Designing a minibinder against Corynebacterium HupK

The surface covered by the binder combined an exposed strand, the hydrophobic side of a neighbouring helix, and a patch of aspartates. It belonged to the hydrogenase expression protein HupK from Corynebacterium, and the binder was a 91-residue miniprotein.

Target sequence: MLPTLRKGAADAANLGFVHEVALSMQLAKVVTRAAEGRTVRCVHLRIGALRQVVPETLSYAWNFVSRDASLGEAKLDIDWVPAVIECPLGHRSEVGPLDGLVCPECSQPGHVISGEEFTIVDIDVDINA

Starting binder: NILDENQFRVRFPGKGYERLAVRLLGRRPISNRLPRRLERFFDRRGIDVIVRLERRTLILYIDPDREDRDEVRRLARRFLRREGFEVRFLN

Co-folded model of the target and the binder:
């Protein structure tokens, strides 16, 4: 049975969201530093499908972590990037995170074209007086 | 860990920017992605706009010396209708 998720970031970590909570805490540190005391309205992220991150869970963890970090109600905008591989025969295919990077057309292993992203694109802030 | 890089932009409207306020009518849920999608729509047309969402109102920040307000309103309505929103301009 999962404890309530309204107890803050430490309580979310105890519910097995350790990966997403840790990422949210790193995100909050970077965002707070970049904001330099200005109010943050939105954080724009690009996240690839191969990063083993659940966007909904990350957003949920962010709600607790951002409040604990005094980022107010800063929104999280996630641009989800599908995993795409290219095989030696030139086939480009979208793959799932558990598919082993293997071309569904020819069964040869491919190399990653996209899906490994985890980056802040930019943040939206207010200008403080 | 790529989060340790401070090479991303910290965005805010320019000091002389004007605001166009667009009310989204109806009860359709509004994605956190809508402002960025609208910005991309404008960017593909060479128009610089910063878009913020406050509840059901989009605030479009534009440089009045570079951008035509009437064209921005027209294009925003067109894009937002494609996204399923009827709109009302508050100014």
């Amino acid at each position: 049975m999962l404890p309530t998720l309204r107890k803050g970031a430490a309580d979310a970590a105890n519910l097995g969201f350790v990966h997403e909570v840790a990422l949210s805490m790193q995100l909050a540190k970077v965002v707070t530093r970049a904001a330099e005391g200005r109010t943050v309205r939105c954080v724009h992220l690009r996240i690839g499908a191969l990063r083993q991150v659940v966007p909904e869970t990350l957003s949920y963890a962010w709600n607790f972590v951002s409040r604990d970090a005094s980022l107010g109600e800063a929104k999280l905008d996630i641009d989800w990037v599908p995993a795409v591989i290219e095989c030696p025969l030139g086939h480009r295919s979208e793959v799932g995170p558990l598919d082993g990077l293997v071309c569904p057309e020819c069964s040869q292993p491919g190399h990653v074209i996209s899906g490994e992203e985890f980056t802040i694109v930019d943040i939206d802030v207010d200008i403080n007086a | 860990n790529i989060l340790d890089e401070n090479q991303f932009r910290v965005r805010f409207p320019g000091k002389g920017y004007e605001r166009l306020a667009v009310r989204l009518l109806g009860r359709r849920p509004i994605s956190n992605r809508l402002p960025r999608r609208l910005e991309r729509f404008f960017d593909r047309r060479g128009i610089d706009v910063i878009v913020r969402l406050e509840r059901r109102t989009l605030i479009l920040y534009i440089d009045p010396d570079r951008e035509d307000r009437d064209e921005v309103r027209r294009l925003a309505r067109r894009f937002l209708r494609r996204e399923g929103f009827e709109v009302r301009f508050l100014n």

Every verdict on binding here came from a prediction of the interface, so structures and outcomes alike were computed, not measured.

At the start, binder residues 9 and 11 paired their backbones with target I123 and V125. Binder L3, F8, V10 and F12 lay against mostly hydrophobic side chains, while several binder arginines met the aspartates. Substitutions always refer to the binder, and each mutant was built from and compared with the current lead, initially the starting design.

R36T was predicted to be severely damaging. In the binder's first helix, R36 had rested against target H44, hydrogen-bonded to it and formed a salt bridge with target D122. With threonine, no reliable binding arrangement emerged, probably because this short, neutral side chain could replace neither the reach nor the charge.

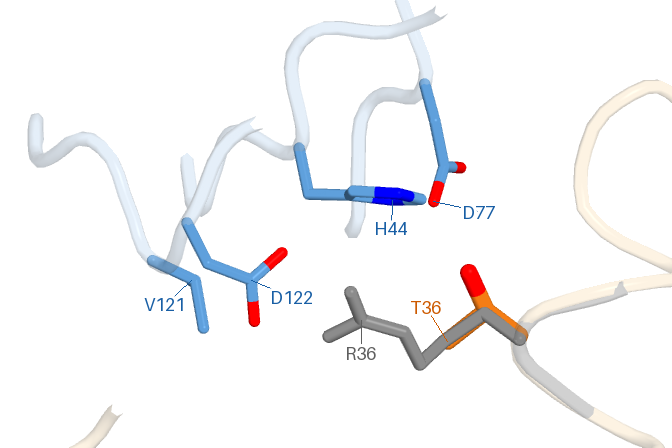
R36T overlaid on the earlier pose near target H44, D77, V121 and D122, with the old side chain gray, the new one orange and target residues blue. Only one of the repeated predictions is pictured each time, with dashes for its possible hydrogen bonds; the text goes by what most predictions agree on, which may be fewer bonds.

F8Y was predicted to be tolerated, ranking about level with the lead. Tyrosine kept this loop position's packing against target V30, A34, I120 and I123, though not D122. Binder R11 lost its salt bridge to D122 while binder R9 gained one. The site seemed to accept either aromatic ring, and phenylalanine stayed.

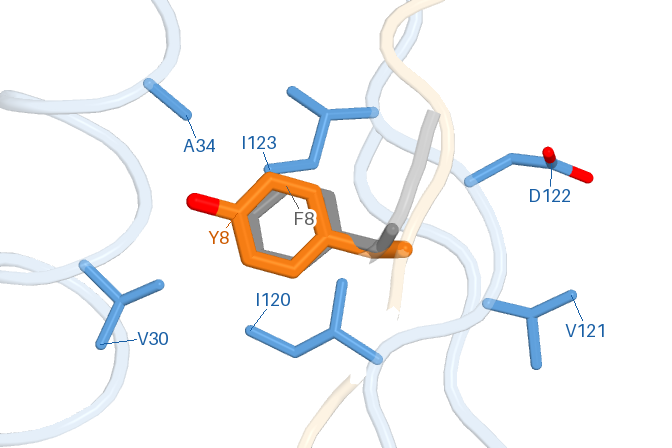
F8Y among target V30, A34, I120 and I123.

L3E ranked far lower. L3, in the binder's opening loop, had nestled among target Q26, L27, F118 and I120, and the mutant could not be placed with confidence. A carboxylate in such oily surroundings would probably give up water without finding a compensating partner.

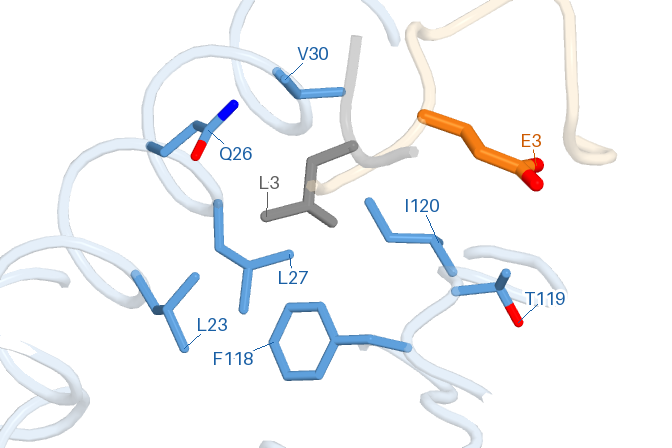
L3E beside target Q26, L27, F118 and I120.

The combination R9T, R28G and D65R ranked higher and became the current lead. Position 9 kept its backbone hydrogen bond to target I123, and loop positions 28 and 65 had no lasting target contact before or after. Elsewhere, binder N6 began to touch target T119 and I120 and to hydrogen-bond with the I120 backbone. That may explain the gain, but no single substitution could be credited.

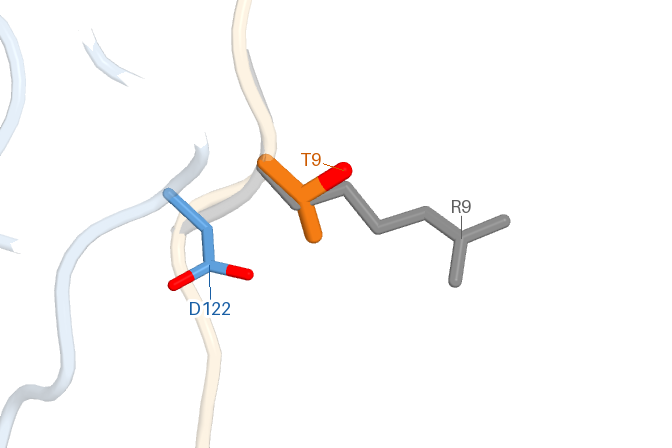
R9T near target D122.

F41Y was predicted to be highly damaging. Binder F41, in the first helix, had made no steady contact with the target, yet the mutant lacked a dependable pose. The contacts did not explain this, although the added hydroxyl might have disturbed the binder's own packing.

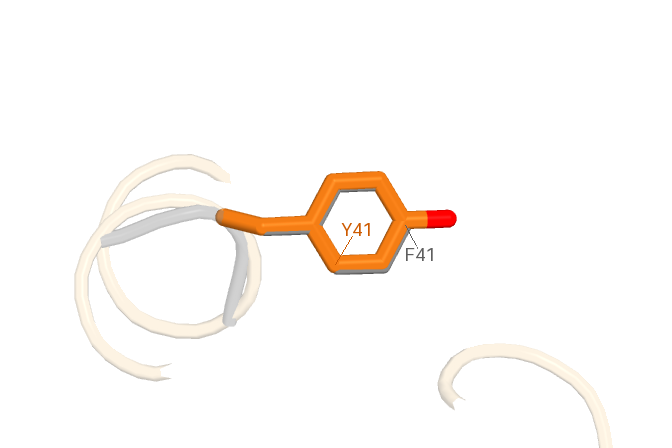
F41Y overlaid on the earlier pose, with no target residue close enough to draw.

Together, L3V and R36V ranked much lower, and the model could not settle on a complex. Valine offered less reach toward target L27 and F118 at position 3, and no way to hydrogen-bond with target H44 or pair with D122 at position 36. Either change could have been responsible.

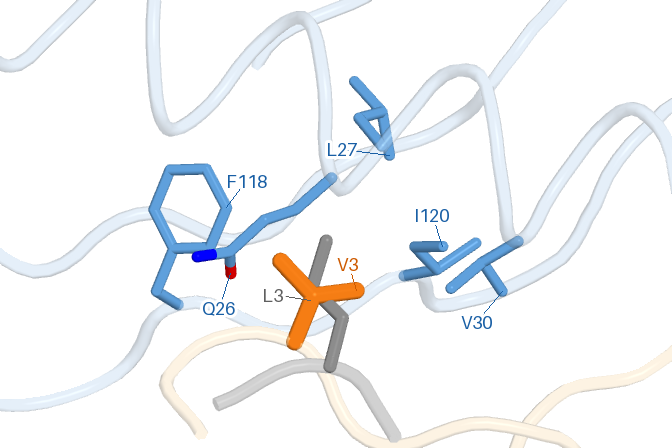
L3V beside target Q26, L27, F118 and I120.

Q7F, R11K and R36K were jointly predicted to be very damaging. Binder Q7 had only grazed target I120, but R11 had formed salt bridges with target D122 and D124, and R36 had engaged H44 and D122. No trustworthy pose remained although both positive charges were kept. Arginine's broad guanidinium group may have mattered, though the new phenylalanine could also have contributed.

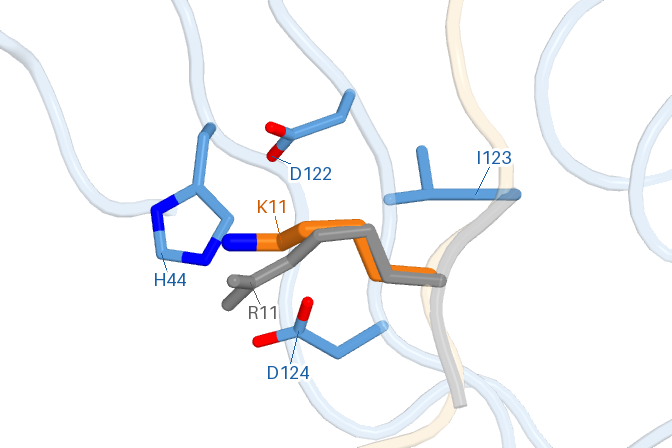
R11K near target D122, I123 and D124.

A mutant carrying N6R, T9R and R33D ranked far lower. Position 6 lost its hold on target T119 and I120, while position 9 kept its backbone bond. Binder R33, in the first helix, had formed salt bridges with target D77 and D79, whereas aspartate made no steady contact and was plausibly repelled. Neighbouring binder N32 also let go of target K75 and L76. New contacts from binder D4 and E5 evidently did not compensate.

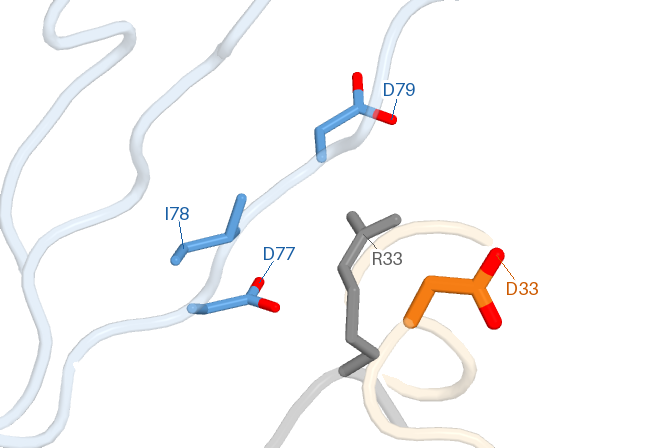
R33D beside target D77, I78 and D79.

T9Q was predicted to be advantageous and was carried forward as the current lead. Both residues made the same backbone hydrogen bond to target I123, so the contacts left the improvement unexplained. A bond through the main chain does, however, leave some freedom in the choice of side chain.

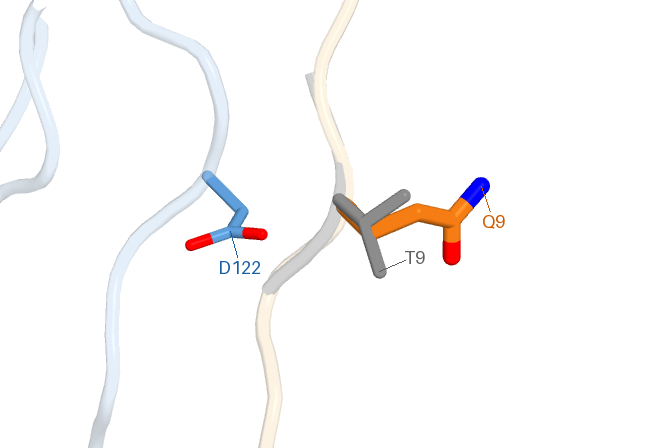
T9Q near target D122.

With D4E, R33M and L53K, the design ranked much lower. Position 4 switched its salt bridge from the target's R33 to the target's K29, and K53, in the binder's second strand, gained a backbone hydrogen bond to target K75. Methionine at binder position 33 touched target H44 and D79 but could not keep the salt bridges to D77 and D79. Binder N32 again lost K75 and L76. The missing charge was a likely cause, though it was not isolated.

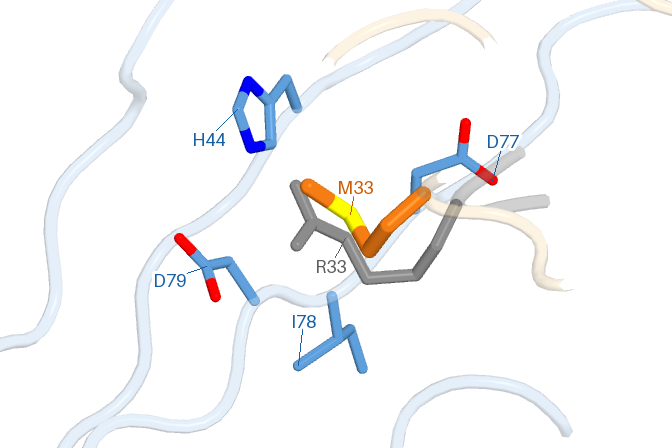
R33M near target H44, D77 and D79.

N1H, N6S and R36H together were predicted to be strongly damaging, leaving the binder's placement uncertain. Binder N1 had touched target Q26, and N6 had bonded to the backbone of target I120. Histidine, shorter than arginine and mostly neutral, seemed a poor partner for target D122, but the three effects could not be separated.

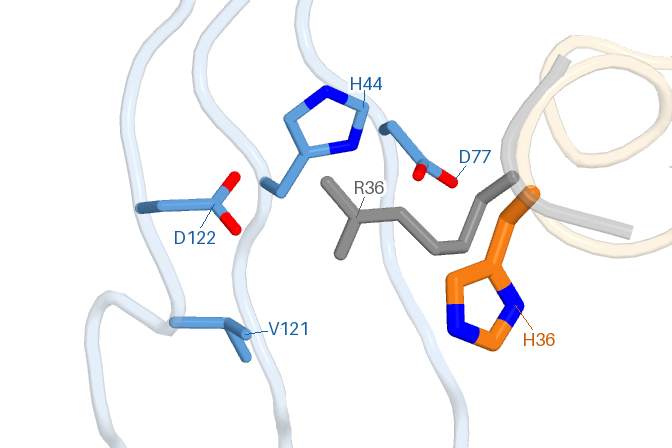
R36H overlaid on the earlier pose near target H44 and D122.

The set R11P, F12S and R52L ranked far lower and gave no convincing complex. Proline lacks the amide hydrogen used in strand pairing, as well as the charge that had suited target D122 and D124. Serine removed the ring that had covered target V125 and I127, and leucine could not reproduce binder R52's salt bridge to target D126. Any of these could have contributed.

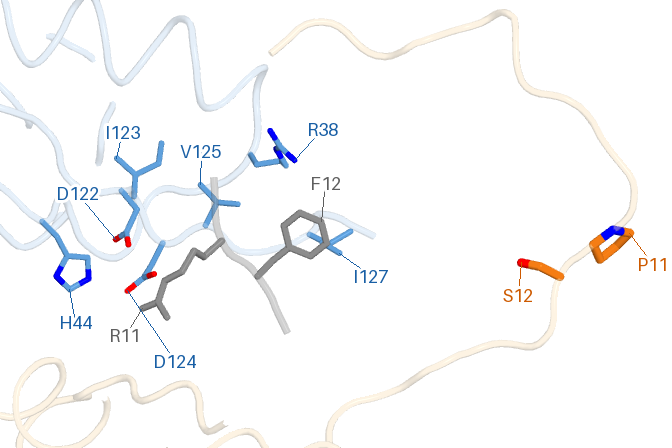
R11P and F12S overlaid on the earlier pose along target D122 to I127.

Pairing R33V with L53E was predicted to be very damaging. Valine only brushed target D77, where arginine had bridged both D77 and D79, while position 53 remained in marginal contact with target K75. Binder N32 lost its contacts with target K75 to D77. This again suggested that the acidic patch favored a long, positive side chain.

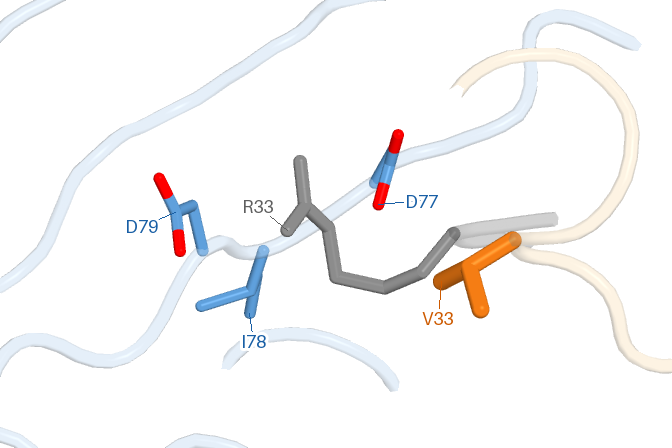
R33V beside target D77, I78 and D79.

R11K on its own ranked much lower. Lysine preserved the backbone bonds to target I123 and V125 and the salt bridge to D124, but lost the one to D122. Binder N32 also came away from target K75 to D77. Arginine probably spanned the two aspartates better. The same bridge had been lost without penalty in F8Y, but there binder R9 had taken it over.

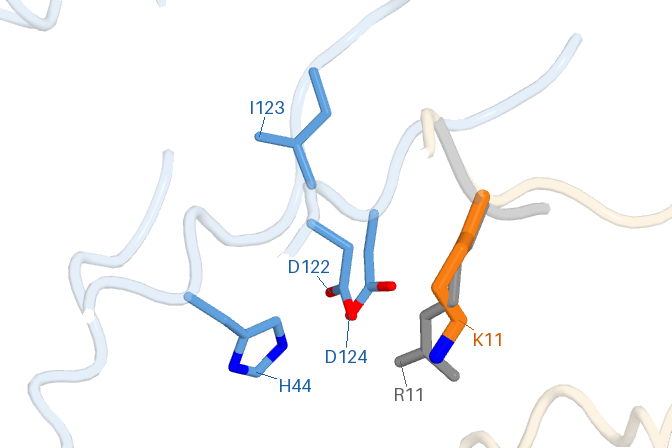
R11K near target D122, I123 and D124.

R19E with R40N was predicted to be advantageous, and this mutant became the current lead. Neither position, in the binder's first strand and first helix respectively, touched the target steadily before or after. R40's initial salt bridge to target D79 was already absent in the preceding lead. The only new feature was binder R52 lying near the like-charged target R41, so the contacts did not account for the gain.

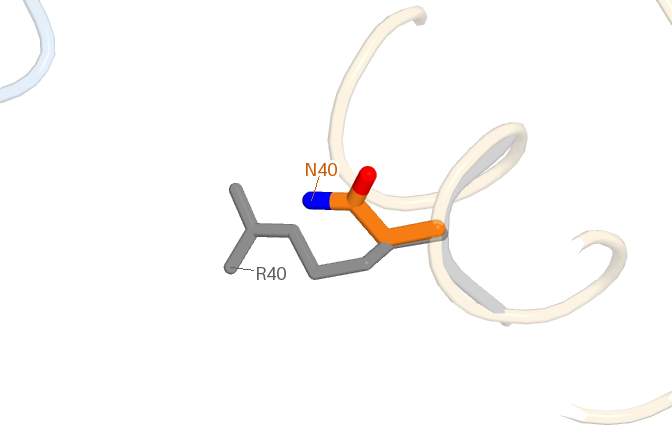
R40N, with no target residue close enough to draw.

V10S combined with R11F ranked far lower, with no well-defined pose. Binder V10 had fitted against target A34, I123 and V125, a hydrophobic site ill suited to serine, and phenylalanine could not pair with target D122 or D124. The mutant reversed the polarity at both positions, presumably mismatching both sides of the strand.

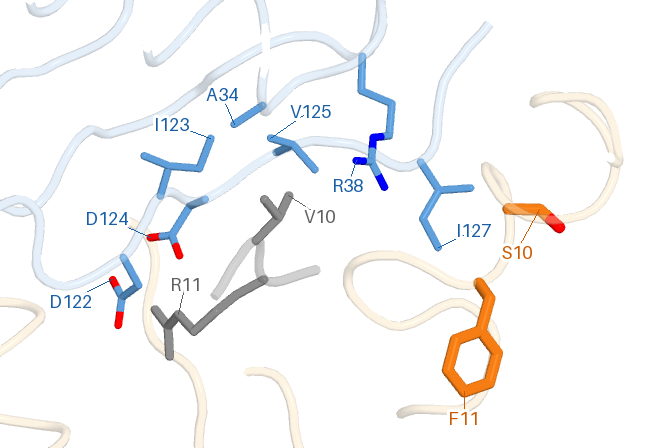
V10S and R11F overlaid on the earlier pose near target A34 and D122 to V125.

For R11H, F12Y and R33M, the combined effect was predicted to be severely damaging, and no reliable complex formed in the model. Two arginines that had served four target aspartates, D77, D79, D122 and D124, were gone. That seemed sufficient explanation, so little could be concluded about tyrosine against target V125 and I127.

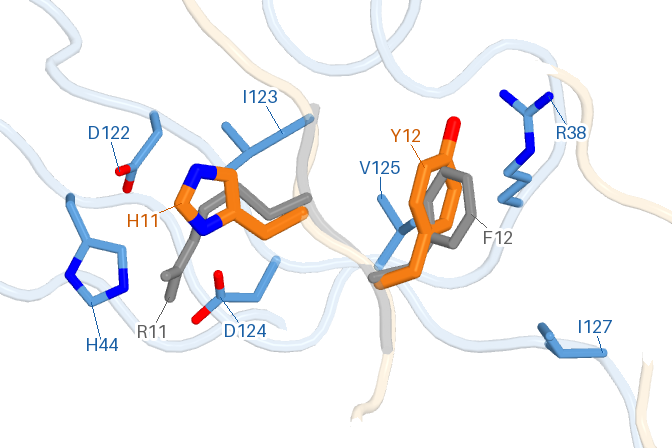
R11H and F12Y along target D122 to I127.

L3M, V10I and F12M together ranked much lower. I10 and M12 kept the existing hydrophobic contacts, and M12 also reached target R38. M3, however, left the site formed by target Q26, L27, F118 and I120, and binder N6 lost T119 and I120. The opening loop seemed to have loosened, perhaps because flexible methionine anchored it less well than leucine, though that substitution was not tested alone.

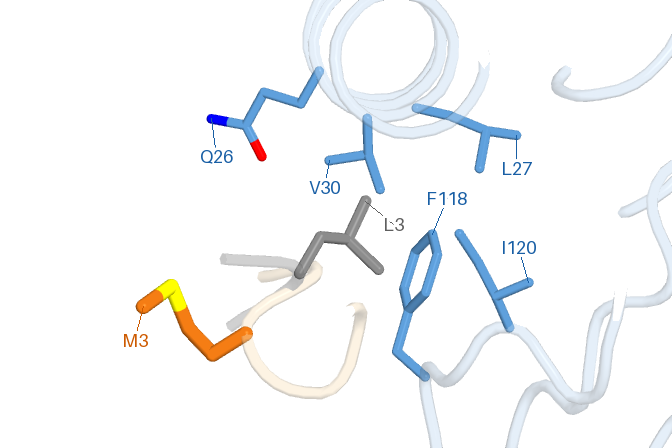
L3M beside target Q26, L27, F118 and I120.

R36N was predicted to be highly damaging. The lead's arginine had engaged target H44 and D122, whereas the mutant had no credible pose. Asparagine can donate hydrogen bonds but is short and uncharged, so polarity alone appeared insufficient, as with threonine.

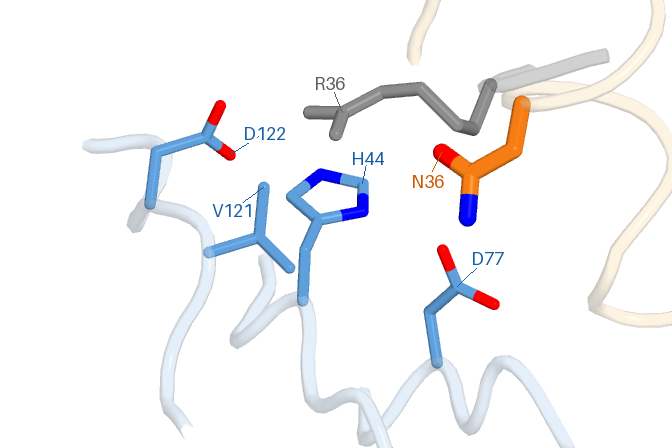
R36N overlaid on the earlier pose near target H44 and D122.

The best design overall was the lead obtained with R19E and R40N, which also carried R9Q, R28G and D65R relative to the start. It ranked far higher than the starting design, and its interface was predicted with confidence.

Final binder: NILDENQFQVRFPGKGYEELAVRLLGRGPISNRLPRRLENFFDRRGIDVIVRLERRTLILYIDPRREDRDEVRRLARRFLRREGFEVRFLN

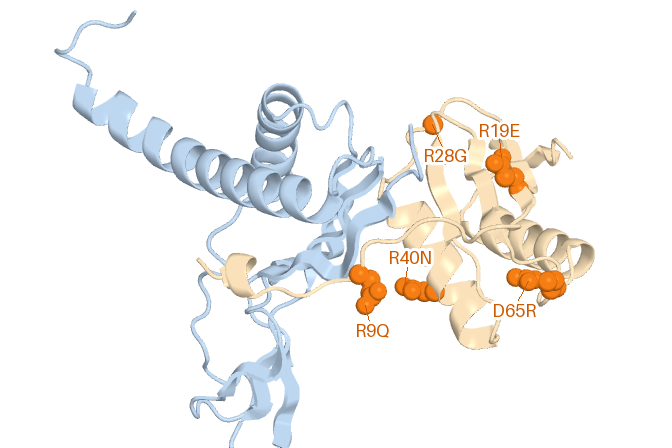
The final complex, with the target pale blue, the binder pale orange and side chains that differ from the start as orange spheres.

The predictions favored a binder that paired its backbone with target I123 and V125 and placed hydrophobic side chains alongside. Leucine suited binder position 3 near target L27, F118 and I120, and either phenylalanine or tyrosine suited position 8. V10 and F12 covered target A34, I123, V125 and I127, while N6 bonded to the I120 backbone, although these three were changed only in combinations.

Around the aspartates, the predictions favored arginine at binder position 11 for target D122 and D124, at 36 for H44 and D122, and, on less direct evidence, at 33 for D77 and D79. They disfavored an acidic residue at position 3, lysine at 11, short neutral residues at 36 and tyrosine at 41. The predicted gains came from positions whose side chains made no steady contact with the target, with the main anchoring residues left intact.